A tyrosine on a beta strand was the only aromatic residue at this binding site. On one side of it lay a helix, and on the other a loop rich in serine, proline and acidic residues. The site belonged to cytidine deaminase from a Planctomycetota bacterium, and the binder was a three-helix miniprotein of 65 residues. Every structure and binding outcome here was predicted, and none was measured.

Target sequence: MDDRNLIAVAEQAAATSRVLRGPLVGATVKADDGRVFLGCRLEYEDPSLDQDALSNAIAAGRVEGMRKVVRAGFYMPSSGDSEEPAALPPLETAALHRLKEMAVPETVIILSAGTGAFVEKPLSELLAEAGV

Starting binder: DFLVKMEAYRQAMLYLTRLQREIGDPQEVRRIFEIALAEFRKEYGAPRWAKDLQTTLDFYVEENQ

The predicted pose of the binder on its target:
């Protein structure tokens, strides 16, 4: 449905990442008007310049007039050699701070490490866990 | 090694995306991409990423029947 599709689009976005060290990361944000915007991870030689996928998706939406995020997808594929169940992919603190300002309080984040599986987590829970 | 496999995975996903856009017929996309996926499995030994590619293909086919 909508959540699997948000992840499928995030998977495609991840493939557009500029990667020097890894990982690939793709993100989607769904606006309050139903539009979906994409972001990928951008790496630079100086890692302090790296730009995270979720923040890039917010920026893309903002350029198109997005006011609020109501749902988001975040895809970070696990190691290709591991057959172990993937850990929940971590969100960067900067992305959480930006979502706190740009998302409605009841926003749900869809997290996927691959294989078509995903977990829904309320943004409020993720913020509390990170102390944001 | 990790970066090589990751780049191969990235390129495979881009290829799948291009097939969806340019071919459009989900059964033909599946036929073509399964050849590429078999080669990916044979060359890189990345079973989790191969499964990711397969599940993404399967979802596309299911949603576009």
């Amino acid at each position: 449905m909508d959540d699997r599709n948000l992840i499928a689009v995030a998977e495609q976005a991840a493939a557009t990442s500029r990667v020097l060290r890894g990982p690939l990361v793709g993100a989607t944000v769904k606006a309050d008007d139903g539009r979906v915007f994409l972001g990928c991870r951008l790496e630079y030689e100086d890692p302090s310049l790296d730009q995270d996928a979720l923040s890039n998706a917010i920026a893309a939406g903002r350029v198109e007039g997005m006011r609020k995020v109501v749902r988001a997808g975040f895809y970070m594929p696990s190691s290709g050699d591991s057959e172990e169940p993937a850990a929940l992919p971590p969100l960067e603190t900067a992305a959480l701070h930006r979502l706190k300002e740009m998302a409605v309080p009841e926003t749900v984040i869809i997290l996927s490490a691959g294989t078509g599986a995903f977990v829904e987590k309320p943004l409020s829970e993720l913020l509390a866990e990170a102390g944001v | 090694d990790f970066l090589v496999k990751m780049e191969a995975y990235r390129q495979a996903m881009l290829y799948l995306t291009r097939l969806q856009r340019e071919i459009g017929d989900p059964q033909e996309v599946r036929r073509i991409f399964e050849i590429a996926l078999a080669e990916f499995r044979k060359e890189y030994g990345a079973p989790r990423w191969a499964k990711d590619l397969q599940t993404t293909l399967d979802f596309y086919v299911e949603e576009n029947q």

The binder's first helix laid M6, Y9 and R10 against target L24, and its third helix set R48 and W49 against the serine-rich loop around target G80. Binder Y9 and D52 both hydrogen-bonded to that central tyrosine, Y75. Each step altered the best design so far, the parent sequence, and was judged against it.

The first step was G45→H, in a binder loop where the glycine grazed target D81. Predicted affinity stayed about level, and the parent sequence was kept. The histidine only brushed target G80 and D81, so it probably sat too far out to offer much.

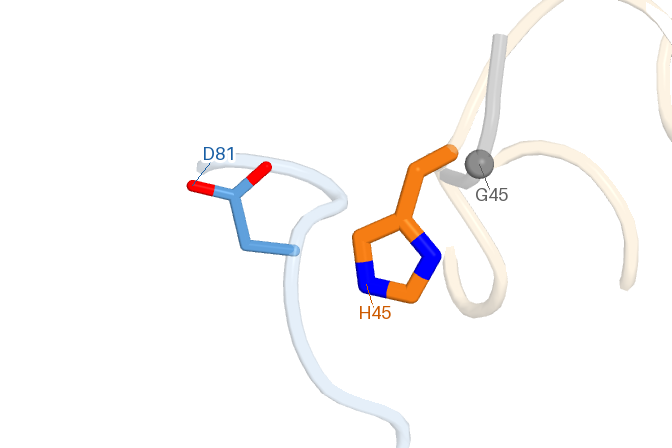
G45→H near target D81, with the old residue in gray, the new side chain in orange and the target in blue. In every panel, a dashed line is a polar contact in that particular model; the text follows the consensus of the predictions, so the two can differ.

Step two combined F2→E and W49→Y. In the binder's first helix, F2 had hardly reached target R21, while in the third, W49 had rested on target S78, S79 and G80 and hydrogen-bonded to the S78 backbone. Computed binding went up, and this became the parent sequence. Y49 lay against target P77, S79 and G80. E2 hydrogen-bonded to target S79 and the G80 backbone, though it brought a negative charge close to D81. The smaller ring may have fitted the loop better, or the glutamate's bonds may have helped, but neither replacement was tested alone.

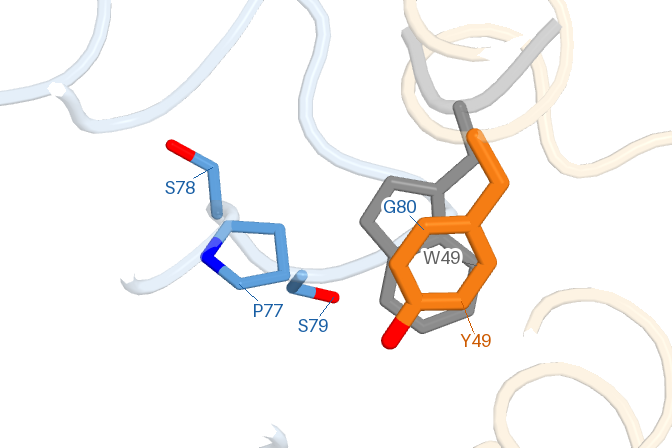
W49→Y with target P77, S78, S79 and G80.

Next came Q20→M and R48→G. Binder Q20, in the first helix, had hydrogen-bonded to target Q12. R48 had stretched across target S78, S79, G80 and T115, bonding to the backbones of G80 and E84. The pair was inferior by the score and was dropped. M20 scarcely met target Q12, and G48 was left with a backbone hydrogen bond to target S79. Losing the arginine's reach along the loop was a plausible cost, as was losing the glutamine's polar bond.

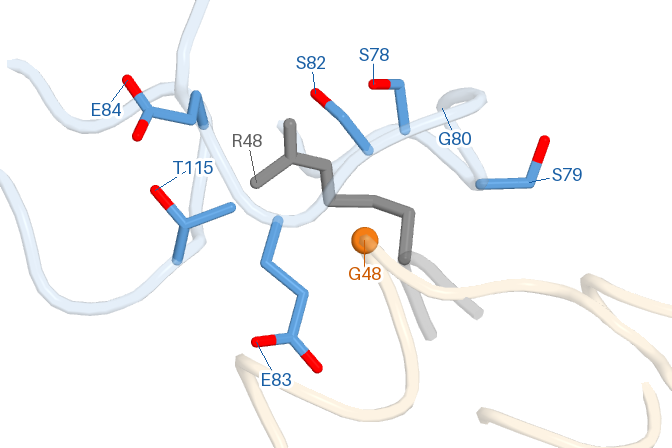
R48→G beside the target loop from S78 to E84, and T115.

Step four, I35→P, changed a second-helix residue that had no lasting contact with the target. Computed binding was essentially unchanged, so the parent sequence stood. The proline also stayed clear of the target. Proline often disrupts a helix, but any such cost did not register here.

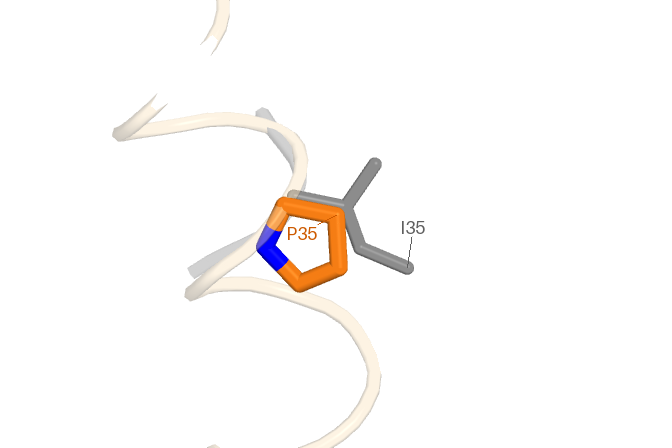
I35→P, with no target residue near enough to be drawn.

Y49→T then replaced the binder ring that lay on target P77, S79 and G80. Predicted affinity fell steeply, and the tyrosine stayed. The variant could not be placed reliably on the target, leaving no new contacts to read. A short, branched threonine presumably could not cover the loop as an aromatic ring had.

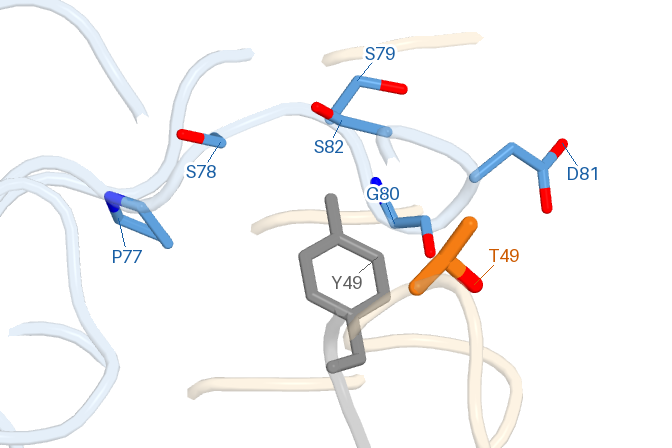
Y49→T laid onto the parent's pose, with target P77 through S82.

Step six exchanged two binder lysines, with K5→N and K51→L. K5 had formed a salt bridge from the first helix to target D81, and K51 had leaned on target T115 from the third. Computed binding went down sharply, and both were discarded. No trustworthy bound arrangement emerged. Removing positive charge beside an acidic loop may have been responsible, though the blame could not be divided between the replacements.

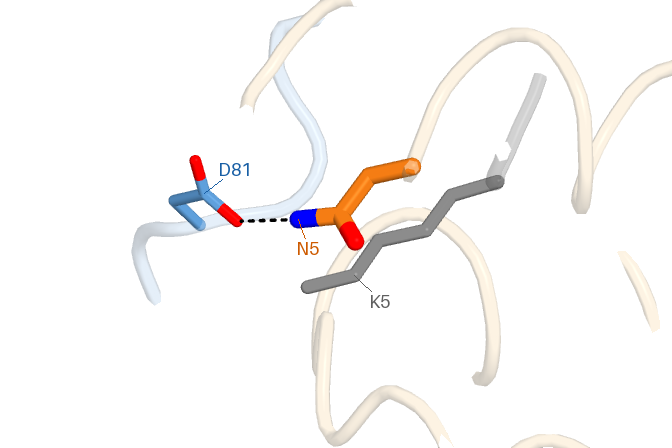
K5→N next to target D81.

In step seven, E2→K reversed the charge of the binder glutamate that had bonded to target S79 and G80 while sitting close to D81. Predicted affinity rose, and K2 entered the parent sequence. The lysine itself only skimmed target S79. Elsewhere, binder R41 gained a salt bridge to target E83, and binder Y9 and P47 met target P77 and S82 respectively, while binder K5 lost its bridge to D81. The likely benefit was relief of charge repulsion, which can matter more than a hydrogen bond.

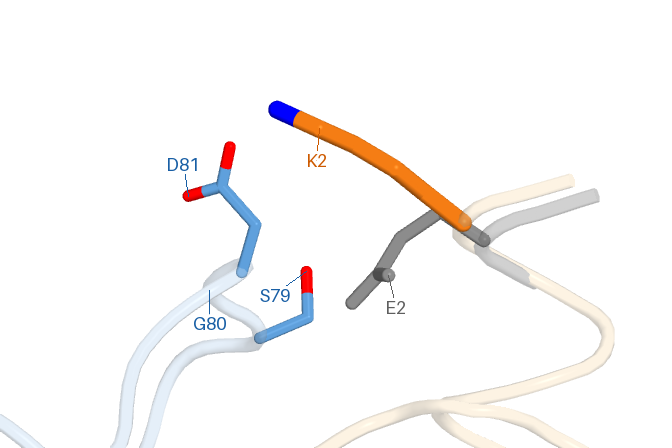
E2→K with target S79, G80 and D81.

Step eight paired T17→I with T55→D. T17, in the binder's first helix, had made only glancing contact with target Q12. T55, in the third, had nestled against target T115 and G116 and hydrogen-bonded to the G116 backbone. By the score the result was far inferior, and it was set aside. I17 pressed on target Q12, and D55 touched T115 but let go of G116. Binder Q20 lost its bond to target Q12, and binder R41 its bridge to E83. Either crowding at Q12 or added negative charge facing an acidic target could have contributed.

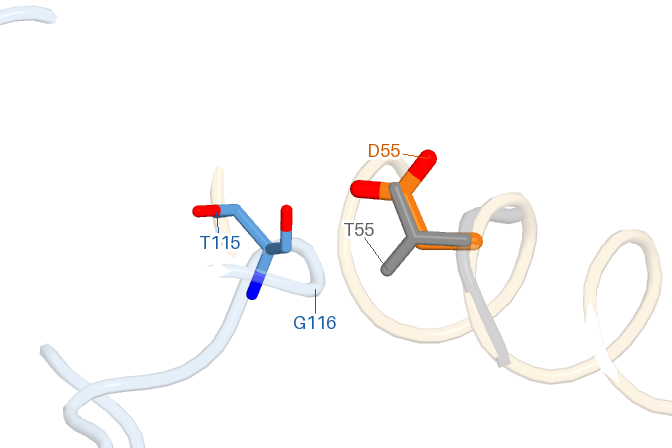
T55→D beside target T115 and G116.

Y49→V and D52→Y followed, both in the binder's third helix. Y49 had covered target P77, S78 and S79. D52 had hydrogen-bonded to target Y75 and the T115 backbone, touching G114 and lying near the like-charged E11. There was a large fall in predicted affinity, and the parent sequence was retained. With no dependable model of the complex, the cause was a guess: valine may have been too small for the loop, and tyrosine too bulky for the aspartate's niche.

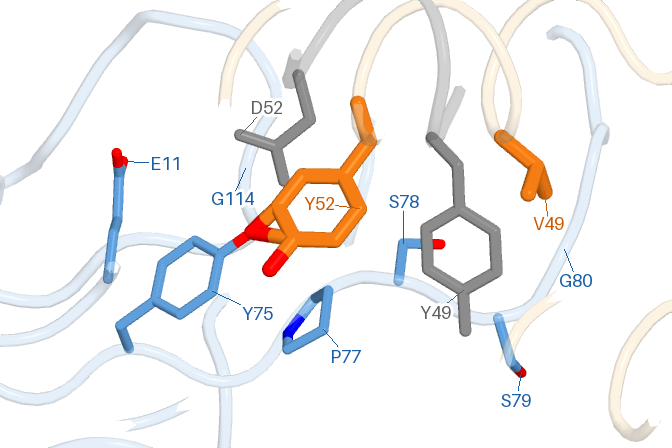
D52→Y and Y49→V with target E11, Y75, P77 through G80, and G114.

Step ten, Y49→R, put a long, positive side chain in place of the ring on target P77, S78 and S79. Computed binding went down a long way, so Y49 remained. Again the binder found no convincing placement. Positive charge near the acidic loop was apparently no substitute for an aromatic face at this position.

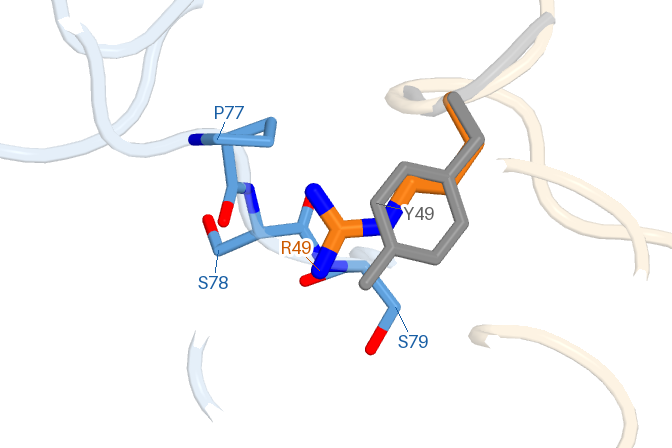
Y49→R laid onto the parent's pose, with target P77, S78 and S79.

In step eleven, T17→I was joined by R48→K. Binder T17 had grazed target Q12, while R48 had lain on target S79, G80 and A86 and bonded to the backbones of S79, S82 and E84. Predicted affinity fell heavily, and neither was kept. K48 still engaged the target loop, bonding to the backbones of G80, S82 and E84, and I17 settled on target Q12. Binder Q20 and R41 again lost their partners. Lysine preserved the charge but lacked arginine's broad, flat bonding group, which may have mattered alongside the isoleucine.

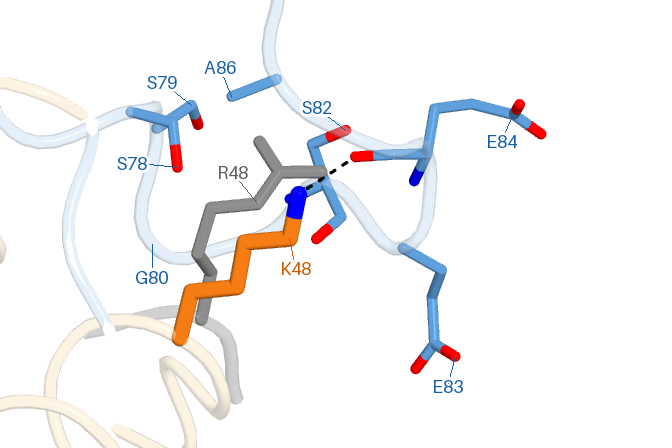
R48→K among target S78, S79, G80, S82, E83, E84 and A86.

T55→Y then enlarged the binder threonine that sat on target T115 and G116. This proved far inferior by the score and was not adopted. The tyrosine touched both and reached target E11 as well, but the hydrogen bond to the G116 backbone was gone. Binder P47 also left target D81 and S82, and binder R41 lost its salt bridge, although K5 regained its own. The bulky ring may have shifted how the third helix sat.

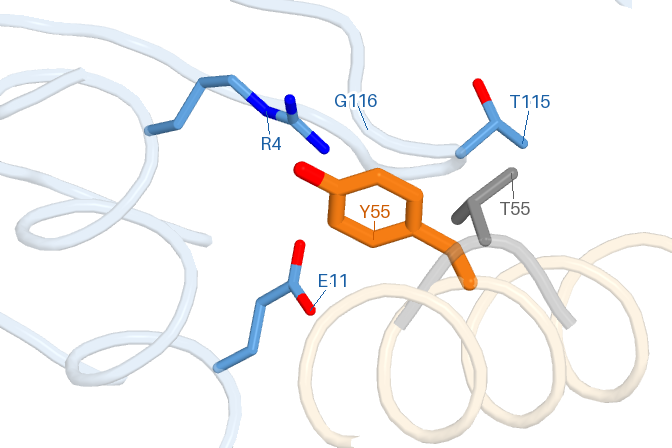
T55→Y with target R4, E11, T115 and G116.

Step thirteen was M13→H, at a first-helix position resting on target A15. Computed binding went down, and the methionine was retained. The histidine contacted both A15 and E11 on the target, while binder T55 lost its packing against target G116. A flexible, nonpolar chain probably suited the alanine's methyl group better than a polar ring did.

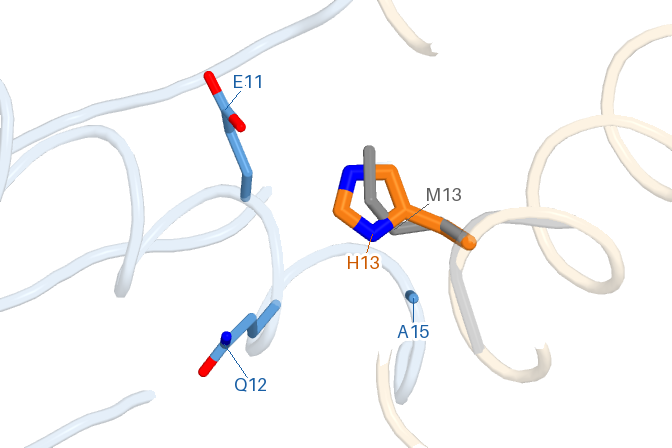
M13→H facing target E11, Q12 and A15.

Step fourteen made T17→I alone, at the binder threonine just within reach of target Q12. Predicted affinity fell, leaving the parent sequence in place. As in both earlier pairings, the isoleucine pressed on Q12 and binder Q20 lost its hydrogen bond there, suggesting that a greasy contact had displaced a more useful polar one. The fall was smaller than in those pairings, so T55→D and R48→K had probably each added a cost.

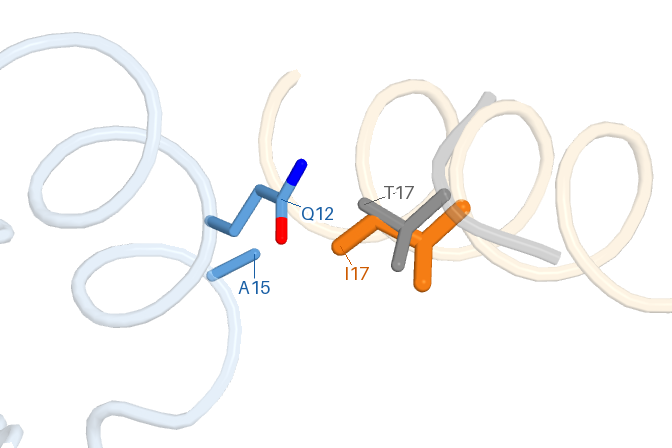
T17→I near target Q12 and A15.

R10→T and T55→N came together in step fifteen. Binder R10 had lain against target A15 and L24 and bonded to the A15 backbone, and T55 had bonded to the backbone of target G116. A steep drop in computed binding ruled the pair out. T10 kept the packing but lost the hydrogen bond. N55 still touched target G116 but bonded to the T115 backbone instead. Either lost bond might have explained the result, since reaching a backbone depends closely on side-chain length and shape.

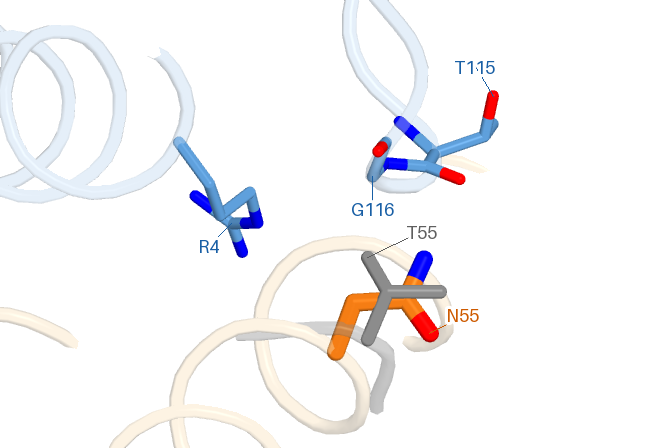
T55→N with target R4, T115 and G116.

Step sixteen, T56→H, replaced a third-helix threonine that had touched and hydrogen-bonded to target E11. The variant was superior by the score and was carried forward. The histidine kept a bond to target E11, added one to Q12, and lay against A8 and Q12. Binder D52 was no longer close to the negative charge of target E11, though it lost some packing on Y75 and T115. A ring able to both donate and accept hydrogen bonds seemed well matched to this polar face of the target helix.

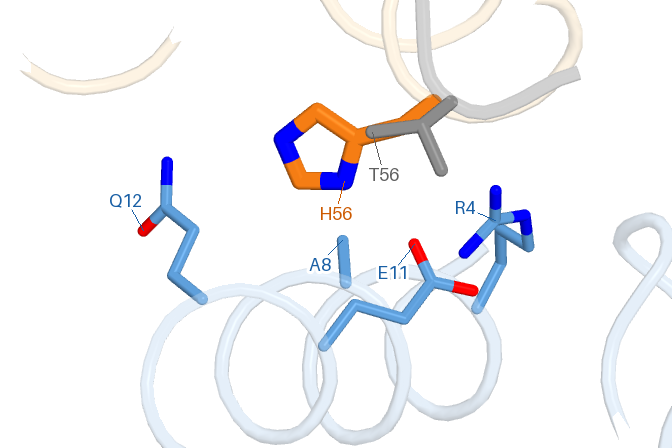
T56→H with target R4, A8, E11 and Q12.

That design was the best overall, with predicted affinity far above the start and a confidently modelled interface. It carried F2→K (by way of glutamate), W49→Y and T56→H.

Final binder: DKLVKMEAYRQAMLYLTRLQREIGDPQEVRRIFEIALAEFRKEYGAPRYAKDLQTHLDFYVEENQ

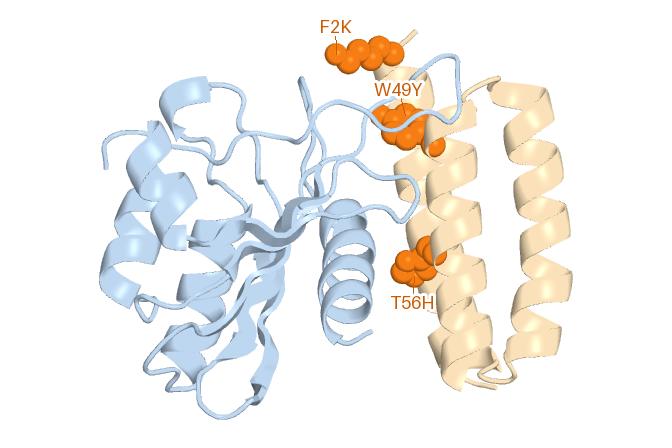
The whole final complex, with the target in pale blue, the binder in pale orange and the side chains that differ from the start as orange spheres.

The predictions favored a binder that held both flanks of target Y75 while bonding to it through Y9 and D52. Against the serine-rich loop, they favored an aromatic ring at binder position 49, where threonine and arginine fared very badly, and lysine over glutamate at position 2. Binder R48, R10, D52 and the lysines at 5 and 51 also looked worth keeping, although each was changed only alongside another residue.

Along the target helix, the preference was for nonpolar methionine at binder position 13, a hydrogen-bonding histidine at 56, and threonine at 17, leaving Q20 free to reach target Q12. Binder position 55 did best with a small threonine bonded to the backbone of target G116. The things to avoid, by these predictions, were extra negative charge near the acidic loop, a bulky ring at 55, and nonpolar contact gained at the expense of a hydrogen bond to target Q12.